# Nanobody substitutions against a GntR family regulator

The target, a GntR family transcriptional regulator from Bacillota: MQFDSSIPIYLQVSEAIKQDIVAGRRLSGDKLPSGRELALLYRINPNTAARVYQVLESEGVCISRRGLGTFVREDGDLAERIRREMAEENIDRFVSSMREMGFGKEEILVMVQEAL

The starting binder, a nanobody of 122 residues: QVQLVESGGGLVQAGGSLRLSCAASGFTFSRPVMAWFRRAPGKEREFVAAISRDGDFPFYTDSVKGRFTISRDHAKNTVSLQMNSLRPEDTAVYYCAAKRGSSIYPLLLAYWGQGTRVTVSA

Computed backbone of the complex, before any changes:
């Protein structure tokens, strides 16, 4: 994985793990790598790996169980929720960009219709 | 319409403090993820800090950790950035930004304020 130097590495790795969940490569209830294993997998230091899990826990994606490790949250809707949030975020960015360029609602709707 | 309005910028001597505020309005969803970015003269906009939607967990870029504190007032729908031990390198236009959803990944921020200028003199 190549990292954008303008963004903290732990935020980029957190996003990559969420993409794995959406893709079905990591499932609800799965045990995630230990901090050490995550550090090896992404070639990051252990402190950065710990921050990754803090981010994911703050977002409701994973849960830490003392003495047992870190797990993808047991939520049957987790992958679908993340997928819907990602879609909504993309739509927000698209609409915001188009409005900055001066396009109105009707223009945007026609352009999207024609692209589908 | 979503609006983000920053305030609290100004001129301060190195070692001093400033508190930035960002008033958010017009969201159809509750509790956005909120963040601060900055752009120094001649540089690209860079991530400074973010606060999670739930639990109000703060995240910082390394250069400000321990000096800056992000916080949120849910009743006033504002986010603040307390900047202590300011250095000339902190001179920049500071932007408030927001997004829906739970992700704090800063490239997903859709809503941006106009920015507030912070100048730190030597």
């Amino acid at each position: 994985m190549q990292f954008d130097s303008s963004i903290p590495i732990y935020l980029q790795v957190s996003e990559a793990i969420k993409q794995d969940i959406v893709a079905g490569r990591r499932l609800s209830g799965d045990k995630l790598p230990s901090g050490r294993e995550l550090a090896l997998l992404y070639r990051i230091n252990p402190n950065t790996a710990a921050r990754v899990y803090q981010v994911l826990e703050s977002e409701g994606v994973c849960i830490s169980r003392r003495g047992l490790g870190t797990f993808v949250r047991e939520d049957g809707d987790l992958a679908e929720r993340i997928r819907r949030e990602m879609a909504e975020e993309n739509i927000d960015r698209f609409v915001s960009s188009m409005r900055e360029m001066g396009f109105g609602k009707e223009e945007i709707l026609v352009m999207v219709q024609e692209a589908l | 319409q979503v609006q983000l309005v920053e305030s609290g910028g100004g001129l301060v001597q190195a070692g001093g403090s400033l508190r930035l505020s960002c008033a958010a309005s017009g969201f159809t969803f509750s509790r956005p993820v909120m963040a601060w970015f900055r752009r120094a003269p001649g540089k690209e906009r860079e991530f400074v800090a973010a606060i999670s939607r739930d639990g109000d967990f703060p995240f910082y870029t390394d250069s400000v950790k321990g000096r800056f504190t992000i916080s949120r007032d849910h009743a006033k729908n504002t986010v603040s950035l307390q900047m202590n031990s300011l250095r000339p390198e902190d001179t920049a236009v500071y932007y408030c930004a927001a997004k829906r959803g739970s992700s704090i990944y800063p490239l997903l921020l859709a809503y941006w304020g106009q920015g507030t200028r912070v100048t730190v003199s030597a």

The site combines the target's loop residues D4, S6, I7 and P8 with helical residues in the stretches Y10 to K18, R51 to E59 and E85 to S96. Numbering is sequential along each chain and follows no antibody scheme. CDR2 and CDR3 are the nanobody's second and third binding loops.

Every structure and effect on binding here is computed rather than measured. Each round modifies the best design so far.

## Round 1: F57I

Problem: Does binding get worse or better with F57I, in CDR2?

Solution: Most likely neither, according to the prediction. Neither the phenylalanine nor the smaller isoleucine version can be placed reliably on the target, so there are no contacts to compare. F57 stays.

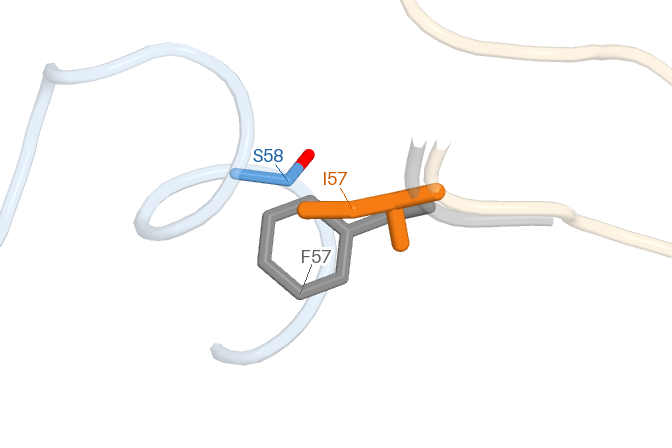
F57I near target S58, with the old side chain gray, the new one orange and target residues blue. Throughout, dashed lines are the polar contacts of just the one model drawn; the text follows the consensus of the predictions, so the two can differ.

## Round 2: I104L

Problem: Is I104L, in CDR3, a gain-of-affinity substitution?

Solution: Yes, predicted affinity improves. The binder now takes a defined position, with L104 resting against target V55 and E59 and making a backbone hydrogen bond to E59. Leucine branches farther from the backbone than isoleucine, which may let the loop settle against this helix. I104L is carried forward.

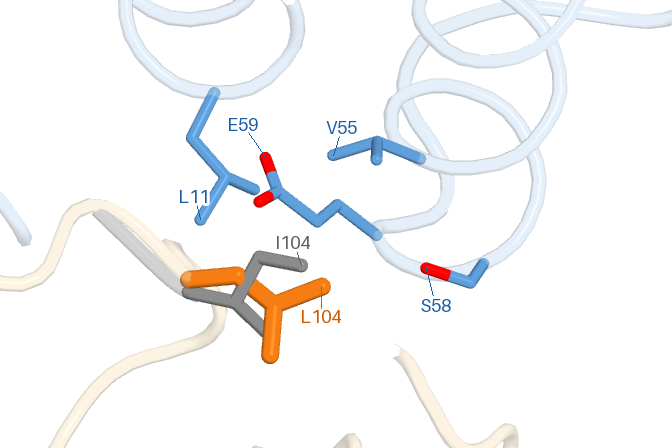
I104L with target L11, V55, S58 and E59.

## Round 3: L107K

Problem: Would swapping the best design so far for its L107K variant improve binding?

Solution: Yes, a predicted improvement. In CDR3, L107 lies against target I7. Lysine preserves that contact and adds a salt bridge to target D4. Its hydrocarbon stem and charged tip probably suit this pairing of nonpolar and acidic neighbors. L107K is kept.

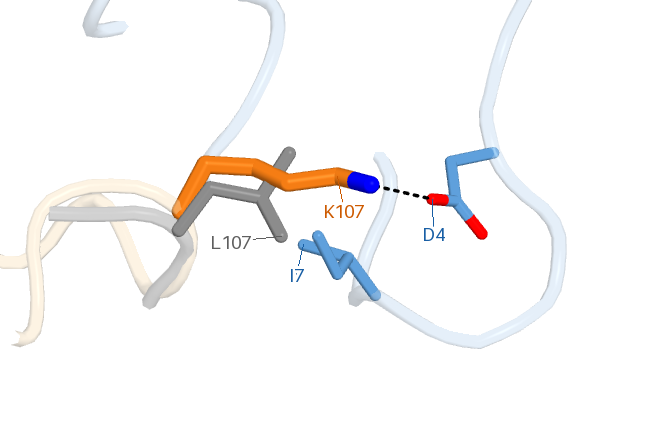
L107K with target D4 and I7.

## Round 4: S102Y+L109F

Problem: Up, down or flat: binding after S102Y+L109F, both in CDR3?

Solution: Up, by a large predicted margin. S102 touches target E59 and hydrogen bonds to target E85, whereas the broader tyrosine lies against both. Binder position 109 only grazes target R93 before and after, and binder L104 loses contact with target V55. The added tyrosine surface may help, but neither substitution is tested alone. Both are kept.

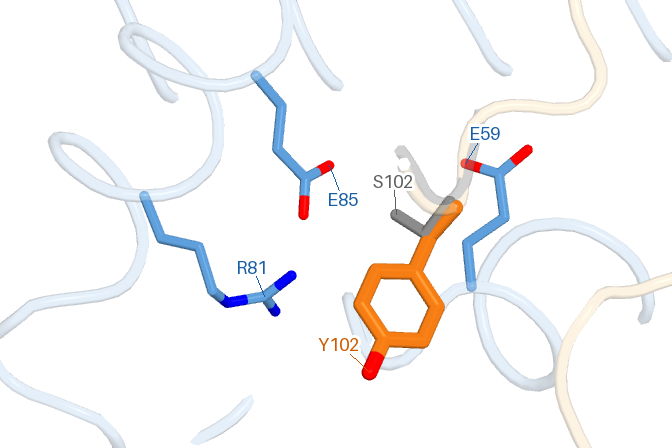
S102Y with target E59, R81 and E85.

## Round 5: Y111N

Problem: What is Y111N, at the end of CDR3, likely to do to binding?

Solution: It is expected to diminish it. Y111 rests against target D92, while asparagine finds no lasting partner, probably because it is too short to supply the same surface. Y111 stays.

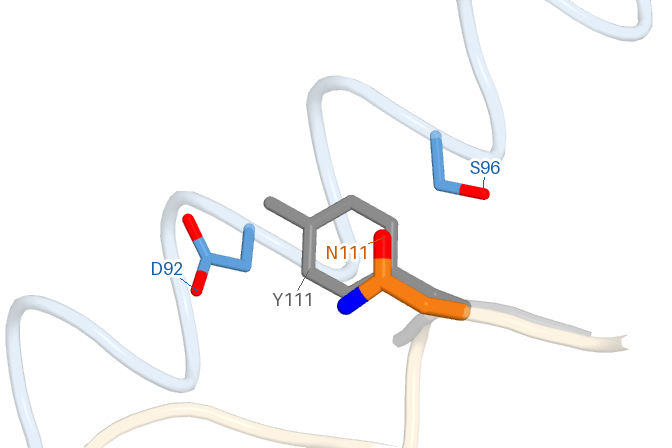
Y111N with target D92 and S96.

## Round 6: R100Y

Problem: Does R100Y, in CDR3, make the binder stick better?

Solution: No, predicted binding is far worse. R100 lies against target D92 and forms a salt bridge with it. With tyrosine, the binder has no reliable placement. A neutral ring cannot replace the charge pair, which suggests that positive charge matters here. R100 stays.

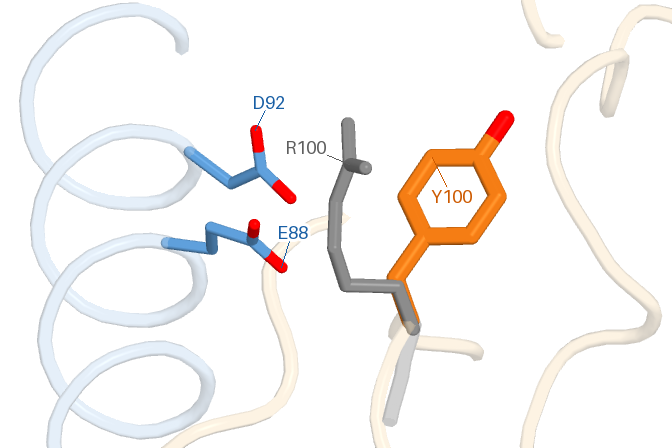
R100Y with target E88 and D92.

## Round 7: G101R

Problem: Does binding get worse or better with G101R, in CDR3?

Solution: Much worse, the prediction says. G101 only brushes target E85 and E89, and with arginine the binder's position becomes uncertain. Although those acids might seem to invite a positive charge, the loop may need glycine's small size or backbone freedom. G101 stays.

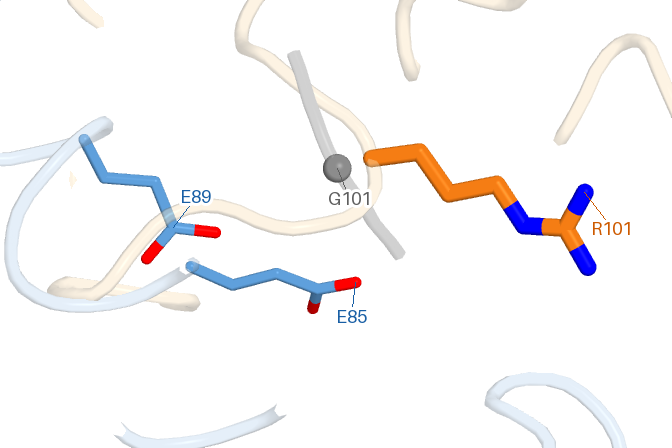
G101R laid onto the earlier design's pose, with target E85 and E89.

## Round 8: F59D

Problem: Is F59D, in CDR2, a gain-of-affinity substitution?

Solution: No, it sharply reduces predicted affinity. F59 nestles among target Y10, Q54, V55 and S58. Aspartate retains only Y10 of these, adding a hydrogen bond to it and a salt bridge to target R51. Binder F57 picks up target Q54 and V55, but binder F47 leaves target L11, and binder Y60 loses its backbone hydrogen bond to target Y10. The new polar bonds apparently cannot repay the loss of aromatic packing. F59 stays.

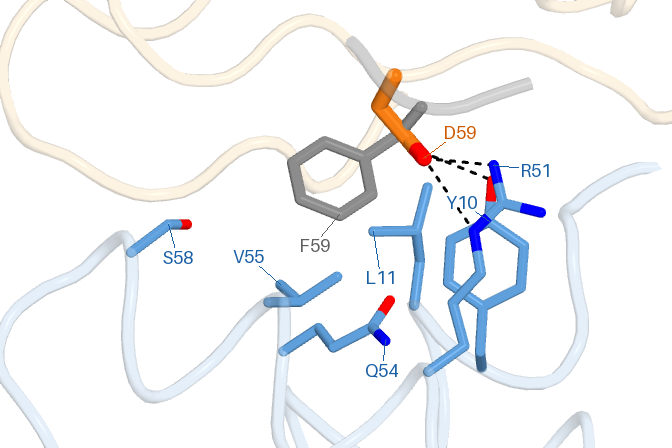
F59D with target Y10, L11, R51, Q54, V55 and S58.

## Round 9: F109G

Problem: Would swapping the best design so far for its F109G variant improve binding?

Solution: No, a major predicted setback. F109 merely grazes target R93, and glycine grazes target D92, so direct contacts explain little. Nearby, binder K107 loses a backbone hydrogen bond to target R93, and binder A110 comes away from target D92 and R93. A bulky residue at 109 may hold CDR3 in shape for its neighbors. F109 stays.

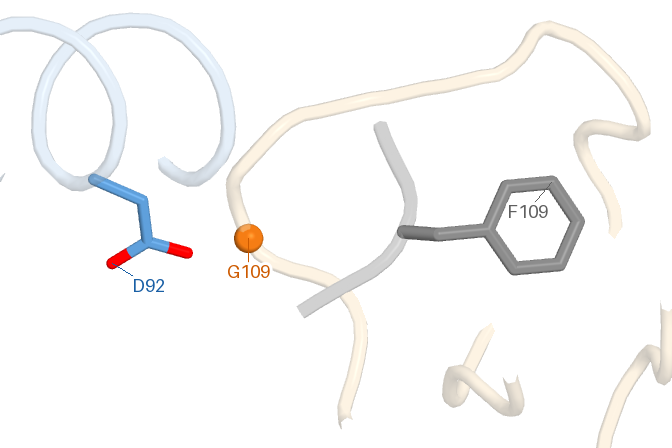
F109G near target D92, with the old binder laid onto the new pose.

## Round 10: Y105K+L108D

Problem: Up, down or flat: binding after Y105K+L108D, both in CDR3?

Solution: Down, and steeply, in the prediction. Y105 spreads over target I7, L11, Q12 and E15, while L108 touches target E89. The variant finds no dependable position. Losing the ring could be costly, as could putting an acid beside target E89, but the effects cannot be separated. Neither substitution is kept.

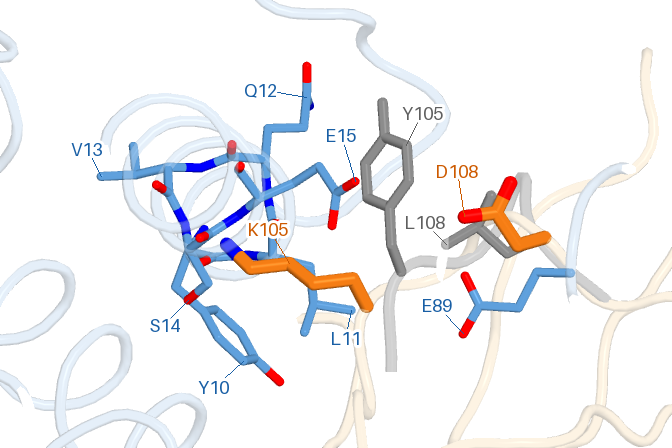
Y105K+L108D laid onto the earlier design's pose, with target residues including L11, Q12, E15 and E89.

## Round 11: L108S

Problem: What is L108S, in CDR3, likely to do to binding?

Solution: It is expected to enhance it. Serine touches target E89 just as leucine does, and the differences appear elsewhere. Target E85 gains a salt bridge from binder K99 and a backbone hydrogen bond with binder S103. The backbones of binder F47 and target S6 also form a hydrogen bond, although binder Y105 leaves target I7 and L11. A small, uncharged polar residue may let the loop sit better against the acidic helix. L108S is carried forward.

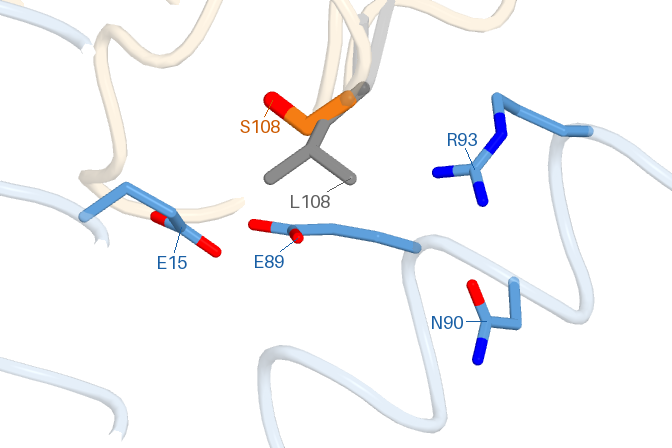
L108S with target E15, E89, N90 and R93.

## Round 12: A110K

Problem: Does A110K, in CDR3, make the binder stick better?

Solution: No, it makes modelled binding worse. A110 fits against target D92 and R93, with a backbone hydrogen bond to target S96. Lysine keeps only D92, forming a salt bridge with it. Among other shifts, binder R100 gains a salt bridge to target E88 but loses its packing against D92, and binder F47 loses its bond to target S6. The longer side chain seems to disturb the fit more than the new charge pairs help. A110 stays.

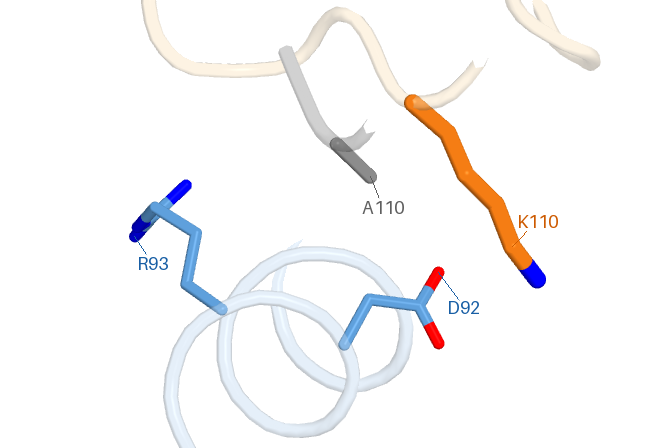
A110K with target D92 and R93.

## Round 13: S103K

Problem: Does binding get worse or better with S103K, in CDR3?

Solution: Far worse, as modelled. S103 hydrogen bonds to target K18 and makes a backbone hydrogen bond to target E85. The lysine variant cannot be placed with confidence. Despite the acids nearby, it may be crowded, or repelled by target K18. S103 stays.

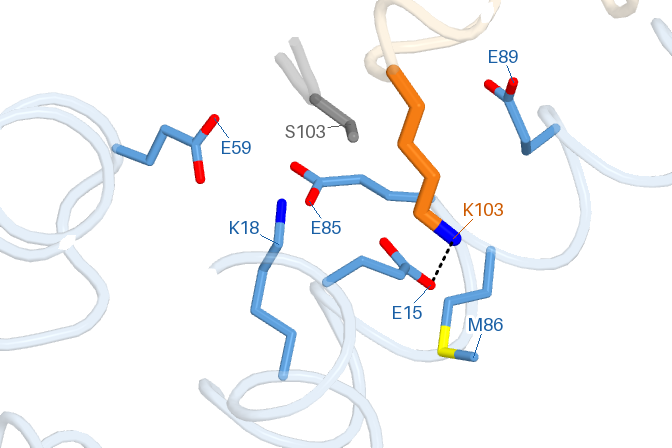
S103K with target E15, K18, E59, E85, M86 and E89.

## Round 14: G101S+Y111W

Problem: Is G101S+Y111W, in CDR3, a gain-of-affinity pair?

Solution: No, predicted affinity falls greatly. Beforehand, G101 skims target E85 and Y111 leans on target D92. Afterward, no convincing complex emerges. A need for glycine would agree with round 7, but tryptophan's larger ring could also be responsible. Neither substitution is kept.

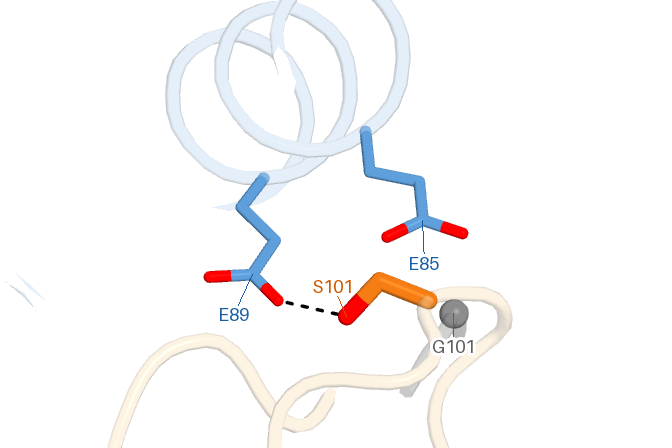
G101S with target E85 and E89.

## Round 15: K99Y

Problem: Would swapping the best design so far for its K99Y variant improve binding?

Solution: No, a large predicted setback. Near the start of CDR3, K99 forms salt bridges with target E85 and E89 and lies along the latter. Tyrosine leaves the binder's placement unresolved, plausibly because a bulky, neutral ring cannot pair with these acids as lysine does. K99 stays.

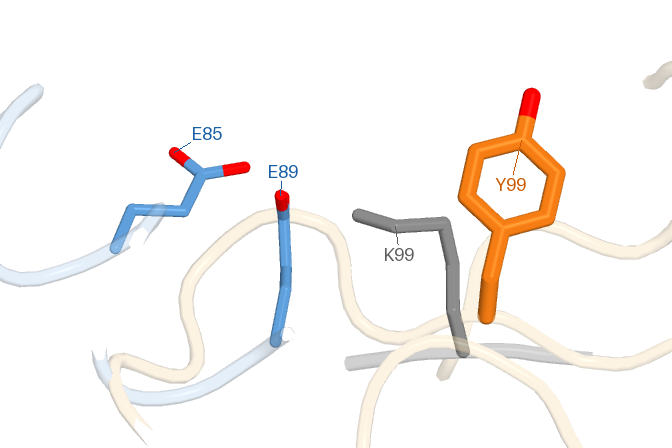
K99Y laid onto the earlier design's pose, with target E85 and E89.

## Round 16: P106W+K107T

Problem: Up, down or flat: binding after P106W+K107T, both in CDR3?

Solution: Down, by a wide computed margin. P106 sits against target I7 and L11. K107 touches target I7, pairs with target D4 and makes a backbone hydrogen bond to target R93. The variant has no trustworthy placement. Tryptophan adds bulk and removes proline's rigidity, while threonine removes a charge, and either could contribute. Neither is kept.

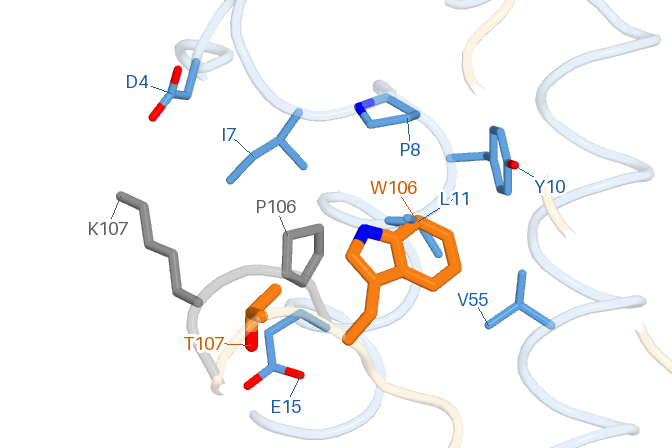
P106W+K107T laid onto the earlier design's pose, with target residues including D4, I7 and L11.

## Round 17: L104F+Y111H

Problem: What is L104F+Y111H, in CDR3, likely to do to binding?

Solution: It is expected to diminish it greatly. F104 retains leucine's backbone hydrogen bond to target E59 and adds packing there. H111 replaces tyrosine's packing against target D92 with a hydrogen bond. Binder R100 and Y102 gain contact with target E88 and E85, respectively, but binder F59 leaves target Q54 and S58, and binder K99 loses its salt bridge to target E85. These losses may outweigh the gains, though neither substitution can be singled out. Neither is kept.

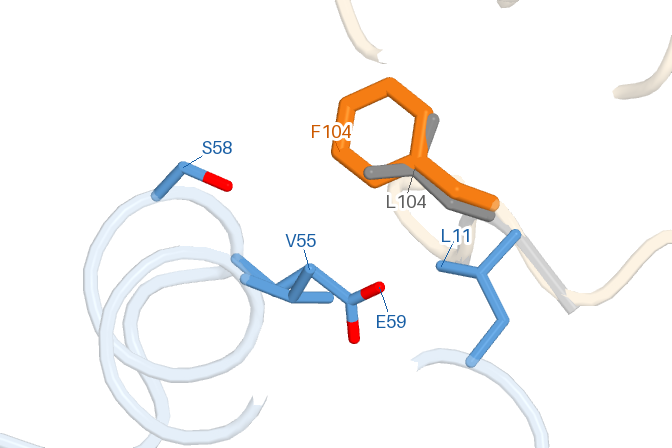
L104F with target L11, V55, S58 and E59.

## The resulting design

The best design overall carries S102Y+I104L+L107K+L108S+L109F. It has a confidently modelled interface and is predicted to bind far better than the start.

Its sequence: QVQLVESGGGLVQAGGSLRLSCAASGFTFSRPVMAWFRRAPGKEREFVAAISRDGDFPFYTDSVKGRFTISRDHAKNTVSLQMNSLRPEDTAVYYCAAKRGYSLYPKSFAYWGQGTRVTVSA

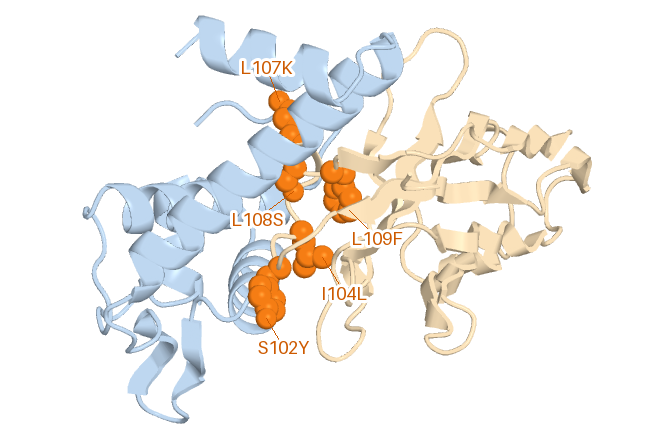
The final complex, with the target pale blue, the binder pale orange and side chains that differ from the start as orange spheres.

## What this target wants from a binder

The predictions favor positive charge at particular places: binder K99 facing target E85 and E89, binder R100 facing target D92, and binder K107 facing target D4. They also favor ring packing, with binder F59 against target Y10, Q54, V55 and S58, and binder Y111 against target D92. Binder Y102, Y105 and P106 add packing too, although they are tested only in paired substitutions. The framework, never varied, extends the interface through binder residues including F47, Y60 and D62.

Elsewhere in CDR3, the predictions favor leucine at 104, bulk at 109, and small residues between the larger ones: G101, S103, S108 and A110. They argue against long positive side chains at binder positions 101, 103 and 110, however acidic the surroundings, against tyrosine in place of the charges at 99 and 100, and against short polar replacements for the rings at 59 and 111.